# A nanobody against a tautomerase-like protein

Our target is a 4-oxalocrotonate tautomerase-like domain-containing protein from Piscirickettsiaceae, and the sequence we use may be just one domain of it.

The target: MPLIQITLPETALDESQQAQLAQQATDILLSLEGMATNPKARRLTWTYFQTHPKNAFYIGGEGNQPHPHYRVDVTVFAKTLTAEKKGALTRQLTDAVLDIEGSDHNMLNAARIWVMIHEIEEGNWGGAGQIYSMENLRKLLS

The starting nanobody: EVQLVESGGGVVQPGGSLRLSCVASRIIYKLDYAAWYRQTPGNQRDWLATIFINGRTSYADSVKGRFTVSRDNAKNTVYLQMNSLRPEDTALYYCRDLERSYWGQGTLVTVSS

In silico complex, binder last:
Amino acid sequence: MPLIQITLPETALDESQQAQLAQQATDILLSLEGMATNPKARRLTWTYFQTHPKNAFYIGGEGNQPHPHYRVDVTVFAKTLTAEKKGALTRQLTDAVLDIEGSDHNMLNAARIWVMIHEIEEGNWGGAGQIYSMENLRKLLS
Amino acid sequence: EVQLVESGGGVVQPGGSLRLSCVASRIIYKLDYAAWYRQTPGNQRDWLATIFINGRTSYADSVKGRFTVSRDNAKNTVYLQMNSLRPEDTALYYCRDLERSYWGQGTLVTVSS
């Protein structure tokens, strides 16, 4: 049910690194949702990697940046994460990207990762041709 | 206030094995989402392995197949089993609590003949 979209330069992570990051991001998010050991919840956790050419990224209007920057978009149902858990999600996803990338955990490197959290109100998330409700999801995940 | 203590480092010959341990200084502090890193002088810390709350593990390519991270919840301890050690594995090894972002002090591993 959560969606994770990771936007990065096409050469930032190889296939093995992307697979590791997808696994870690899934484990992080499910742990914070209280579903770390639920295989049904894991099957409803999607991760996309959305690569861009290096010449498609600018900071302050300047291209040709020497270090990759990552945008991590996490989409969840509203009221599933507290403010504290959103903070933990942000820190843990940032650490996971830096670990996989092979970079030290310092503020300069951490600043290259943005984590954006998108909350979908009940009634606005469809799947399998139907609107997922919290009631239907509880039944599906139990 | 809470400290992670690594132990088990030492001098070994190439091809040898060591097991590192990481324990939190307070018994009520759960160390269940943790990672291992290593650092050589003048270089950054390199990530090696992670163990998640659910017991899943993840490894850097450089150590996959040789190193195993594990956890003993009853002892509140996270381990790194290092096999087939090479001189390149000589480093200061750190444990980190990934839930709380605490680092340990490190334990030195030297692989030399």

Residues are numbered sequentially along each chain, with no antibody numbering scheme. Every structure and binding outcome here is a computational estimate, and none has been measured.

The site is largely helical. One stretch of the target presents Gln20, Gln24 and Asp27 to the nanobody's CDR2 loop. Another presents Gln92, Asp95 and Asp99, followed by a loop carrying His105, to CDR1, CDR3 and the framework. A script chooses the substitutions, and each variant is built on and compared with the best design so far, which I'll call the incumbent.

## CDR3 near Gln92, CDR2 near Gln24

We begin in CDR3. Carrying L98N, the binder is predicted to attach to the target more firmly. Its leucine only grazes the target's Gln92, and so does the asparagine, so the contacts don't explain the gain. Perhaps a small polar side chain is more comfortable beside this polar surface. L98N goes into the incumbent.

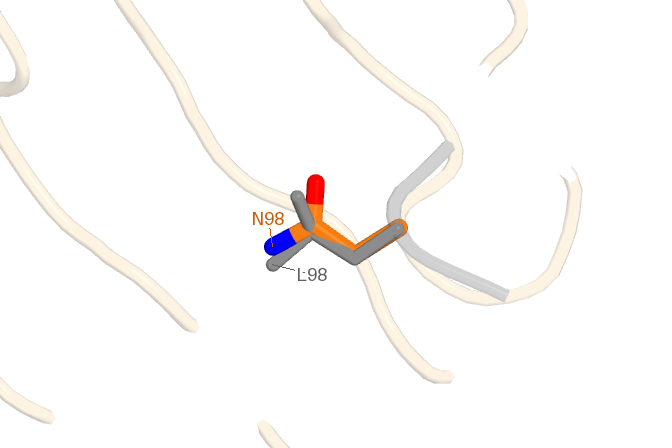
L98N is shown with the old side chain in gray and the new one in orange; target residues, blue in these close-ups, are too distant to be drawn here. Only one of the repeated predictions is pictured each time, with dashes for its possible hydrogen bonds; the text follows the consensus of the predictions, so the two can differ.

Next come N54S and S58D together in CDR2, and on this prediction they would make binding much weaker. In the incumbent, Asn54 hydrogen-bonds to the target's Asp27 and to the backbone of its Ala36, while the binder's Ser58 hydrogen-bonds to and rests against target Gln24. The variant has no reliable bound arrangement, and this pair alone cannot tell us which substitution is responsible.

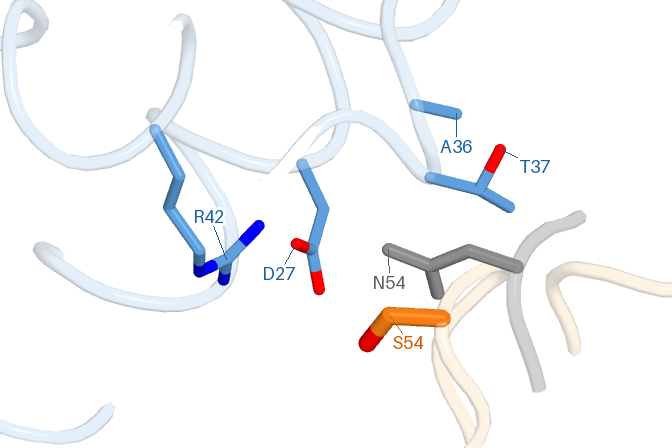
N54S is shown with target residues Asp27, Ala36, Thr37 and Arg42.

With S58D alone, the binder is likely to be far looser than the incumbent. Again the model cannot place it with confidence, so this substitution is enough to do the damage. Serine's hydroxyl can donate or accept a hydrogen bond at the target's Gln24. Aspartate can only accept, and its extra bulk and negative charge probably fit poorly among the target's glutamines.

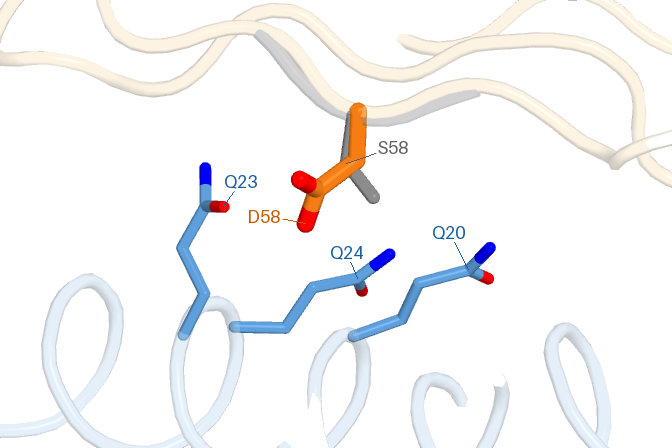
S58D is laid onto the earlier design's pose, with target residues Gln20, Gln23 and Gln24.

According to the prediction, R56K makes the binder much worse at holding the target. This CDR2 arginine lies against the target's Asp27 and Arg42, despite sharing the latter's charge. Lysine keeps that charge, yet no convincing complex emerges. Arginines can stack their flat guanidinium groups, so shape may matter here.

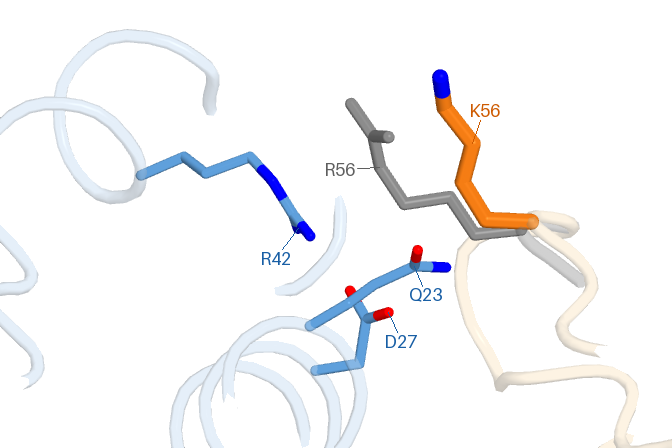
R56K is laid onto the earlier design's pose, with target residues Gln23, Asp27 and Arg42.

## CDR3 beside Arg91 and Asp95

For S101D, the computed outcome is a large loss in engagement of the target. The binder's Ser101 only brushes the target's Arg91 and Asp95, and with aspartate there the binding mode becomes uncertain. You might expect a salt bridge to Arg91, but repulsion from Asp95 may outweigh it.

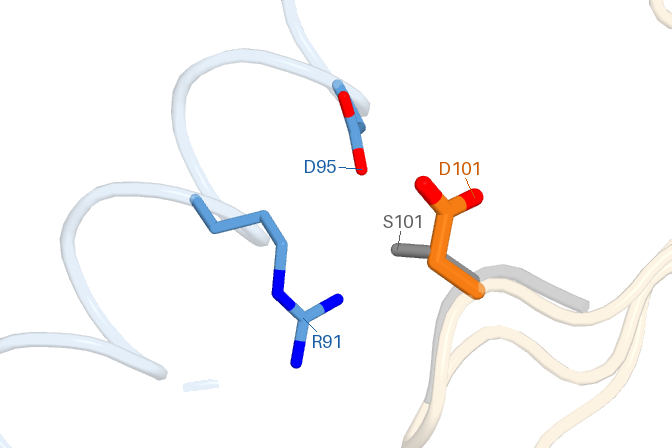
S101D is laid onto the earlier design's pose, with target residues Arg91 and Asp95.

Carrying R96N, the binder is expected to attach far less firmly. Its Arg96 forms a salt bridge with the target's Asp95 and leans on the target's His105. The shorter, neutral asparagine keeps no consistent contact, and the nanobody docks differently. That suggests the salt bridge helps set its position. The incumbent still carries only L98N.

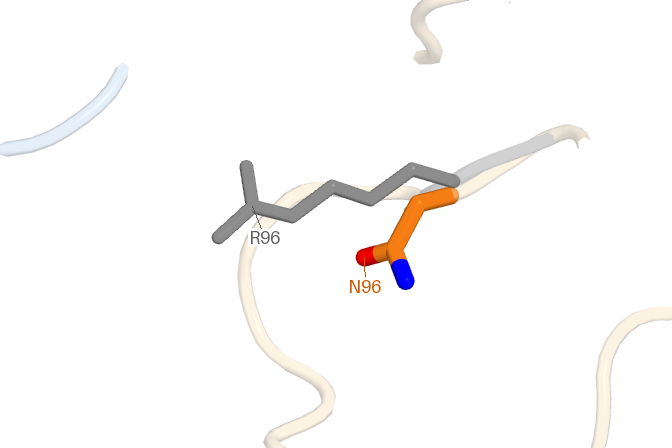
R96N is shown with the old binder laid onto the new pose and no target residue near enough to draw.

## The contacts around Gln24 and Gln92

On this prediction, T50I with F52W would make binding much weaker. Both sit in CDR2, where Thr50 just reaches the target's Gln24, and Phe52 lies against the target's Gln24 and Asp27. The variant finds no dependable placement. Two larger side chains may crowd the helix, though we cannot blame either individually.

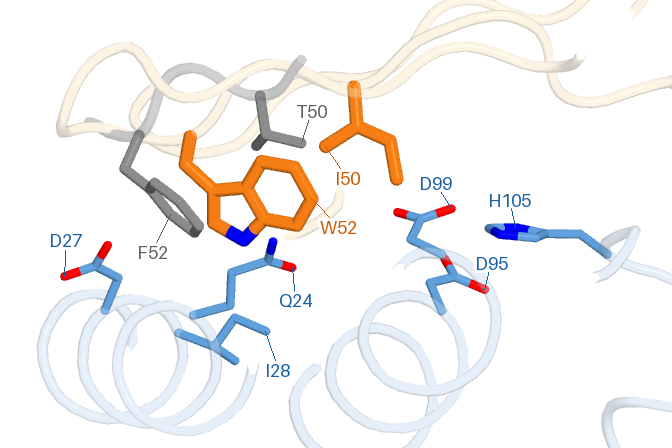
T50I and F52W are shown with target residues Gln24, Asp27, Ile28, Asp95, Asp99 and His105.

With Y59G in CDR2 and E99S in CDR3, the binder is likely to be tighter than the incumbent. Both positions bond through the backbone. The binder's Gly59 keeps the tyrosine's hydrogen bond to target Gln20, and its Ser99 bonds to target Gln92, where the glutamate bonded to Arg91.

Elsewhere, the binder's Tyr33 and Phe52 now reach the target's Ile28, and its Thr50 settles against target Gln24. In exchange, its Ser58 stops packing against that glutamine, and its Asp61 loses a hydrogen bond to target Ser16. Shedding bulk and a negative charge may let the nanobody seat better, but we cannot divide the credit. Both substitutions join L98N in the incumbent.

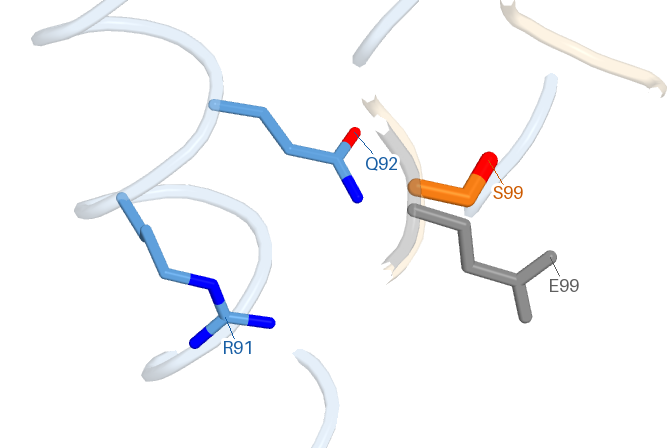
E99S is shown with target residues Arg91 and Gln92.

According to the prediction, N98R makes the binder about as good at holding the target as before. Its Asn98 only skims the target's Gln92 and Asp99. Arginine hydrogen-bonds to that glutamine's backbone, lies against target Asp95 and forms a salt bridge with target Asp99. The binder's Arg96 also gains a hydrogen bond to target His105. These attractive contacts bring no clear benefit, perhaps because immobilizing and desolvating an arginine has a cost. The incumbent keeps asparagine.

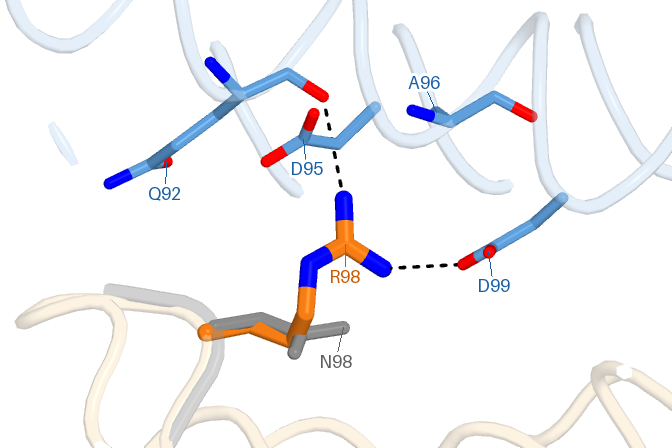
N98R is shown with target residues Gln92, Asp95, Ala96 and Asp99.

## Polar and charged side chains in both loops

For N54E with R96Y, the computed outcome is a large loss, with no trustworthy complex. The binder gives up the asparagine that bonds to the target's Asp27 and Ala36, and the arginine that pairs with the target's Asp95. Glutamate could repel Asp27, and tyrosine cannot form a salt bridge, so either substitution might be responsible.

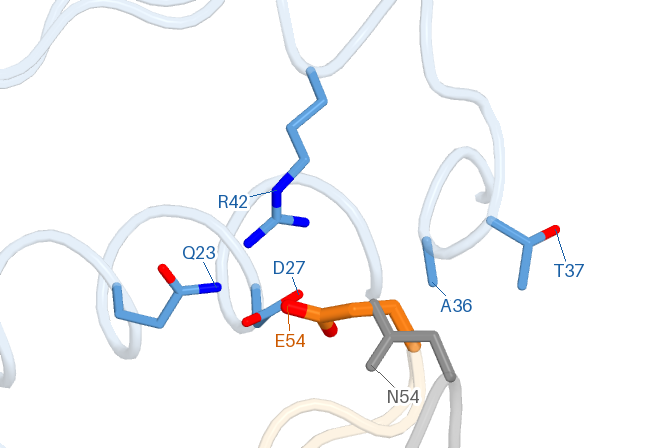
N54E is laid onto the earlier design's pose, with target residues Gln23, Asp27, Ala36, Thr37 and Arg42.

Carrying S58D, the present incumbent is predicted to attach far less firmly. Its Ser58 now rests on the target's Gln20 and still hydrogen-bonds to the target's Gln24. Aspartate again leaves the docking unresolved, which supports a preference for a small, neutral side chain here.

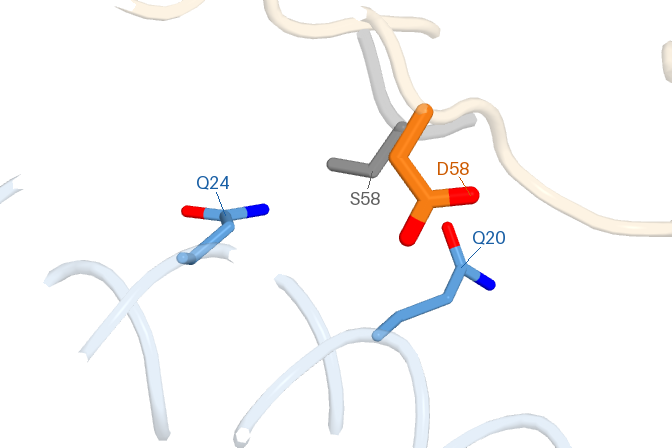
S58D is laid onto the earlier design's pose, with target residues Gln20 and Gln24.

On this prediction, S101D would again make binding much weaker. By now the binder's Ser101 hydrogen-bonds to the target's Arg91, while the aspartate variant cannot be placed reliably. A neutral hydroxyl can presumably engage that arginine without repelling its neighbour on the target, Asp95.

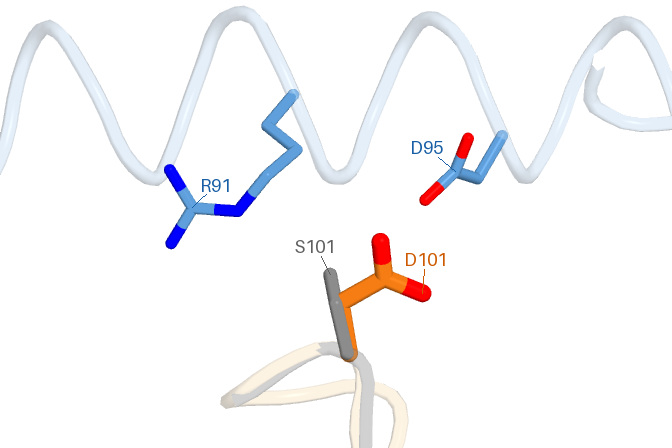
S101D is laid onto the earlier design's pose, with target residues Arg91 and Asp95.

With R56L, the binder is likely to be far looser than the incumbent. Leucine removes the positive charge beside the target's Arg42, which sounds helpful, yet no credible bound structure results. Since neither lysine nor leucine serves, arginine's reach and flat end may be what this spot rewards.

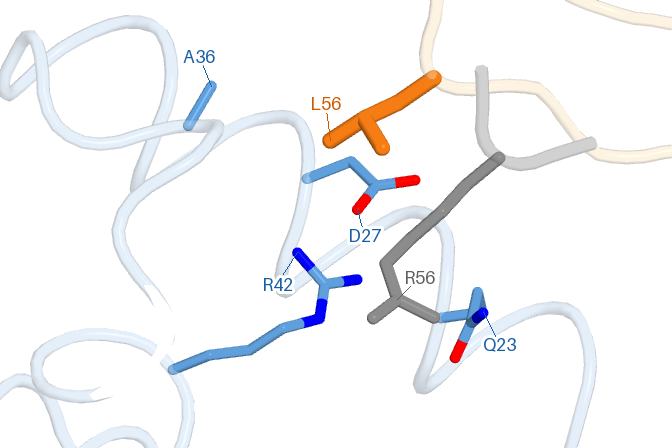
R56L is shown with target residues Gln23, Asp27, Ala36 and Arg42.

According to the prediction, R56I with R96K makes the binder much worse at holding the target. One of the original arginines lies against the target's Arg42, and the other pairs with the target's Asp95. With both replaced, the model reaches no firm arrangement. Losing the binder's Arg56 could be enough, so we don't learn whether lysine alone would serve at position 96.

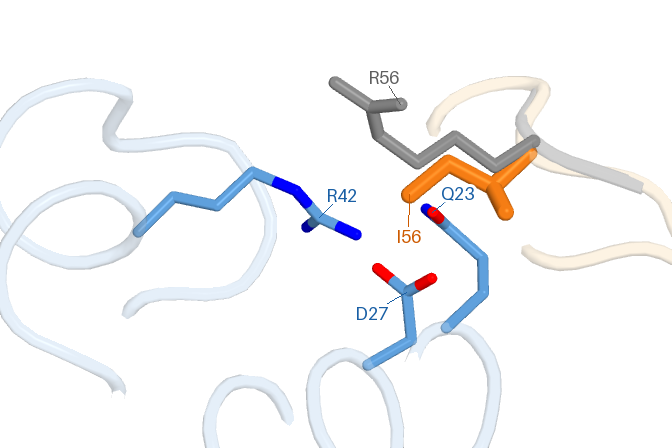
R56I is laid onto the earlier design's pose, with target residues Gln23, Asp27 and Arg42.

For N54S alone, the computed outcome is an improvement. Serine keeps the hydrogen bond to the target's Asp27 and gives up the one to the backbone of target Ala36. Losing a bond doesn't explain a gain, though a compact hydroxyl may meet the carboxylate with less strain. We saw this substitution earlier alongside S58D, a reminder that a pair can lose while containing something useful. N54S enters the incumbent.

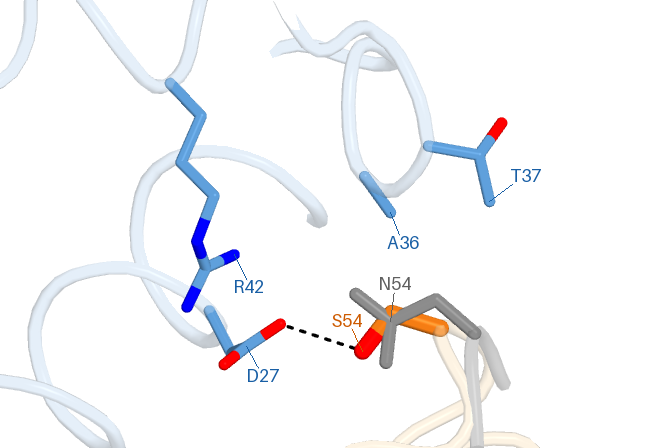
N54S is shown with target residues Asp27, Ala36, Thr37 and Arg42.

Carrying N98R, this incumbent is expected to attach far less firmly. Its Asn98 still only grazes the target's Gln92 and Asp99, but this time arginine yields no well-defined complex. Only N54S separates the two backgrounds, and the contacts don't explain the difference. Asparagine stays.

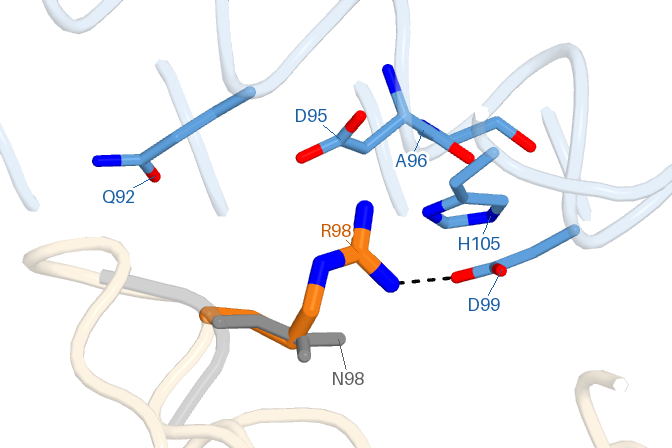
N98R is shown with target residues Gln92, Asp95, Ala96, Asp99 and His105.

## The whole interface

The best design overall carries N54S, Y59G, L98N and E99S. It is predicted to bind far better than the starting nanobody, and its interface is modelled with confidence.

Its sequence: EVQLVESGGGVVQPGGSLRLSCVASRIIYKLDYAAWYRQTPGNQRDWLATIFISGRTSGADSVKGRFTVSRDNAKNTVYLQMNSLRPEDTALYYCRDNSRSYWGQGTLVTVSS

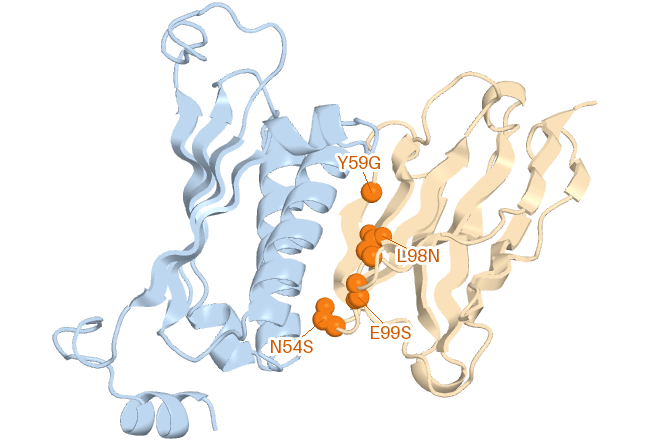
The whole final complex is shown with the target in pale blue, the binder in pale orange and the side chains that differ from the start as orange spheres.

So what does this target want? The predictions favor arginine at binder position 96, paired with the target's Asp95, and arginine at binder position 56, against the target's Arg42. They favor small, neutral hydrogen-bonding side chains at binder positions 54, 58 and 101, where serines meet the target's Asp27, Gln24 and Arg91, respectively. The binder's Gly59 and Ser99, favored as a pair, bond through their backbones, and asparagine is the preferred residue among those tried at its position 98.

Aromatic side chains supply much of the modelled packing. The binder's Tyr33 and Phe52 cover the target's Ile28, and its framework Tyr37 and Trp47 meet the target's Asp99, although none of these four is varied alone.

The predictions argue against aspartate at binder positions 58 and 101, against enlarging 50 and 52 together, and against replacing the arginines at 56 and 96. They also give no reason to add an arginine at 98, however appealing its salt bridge looks.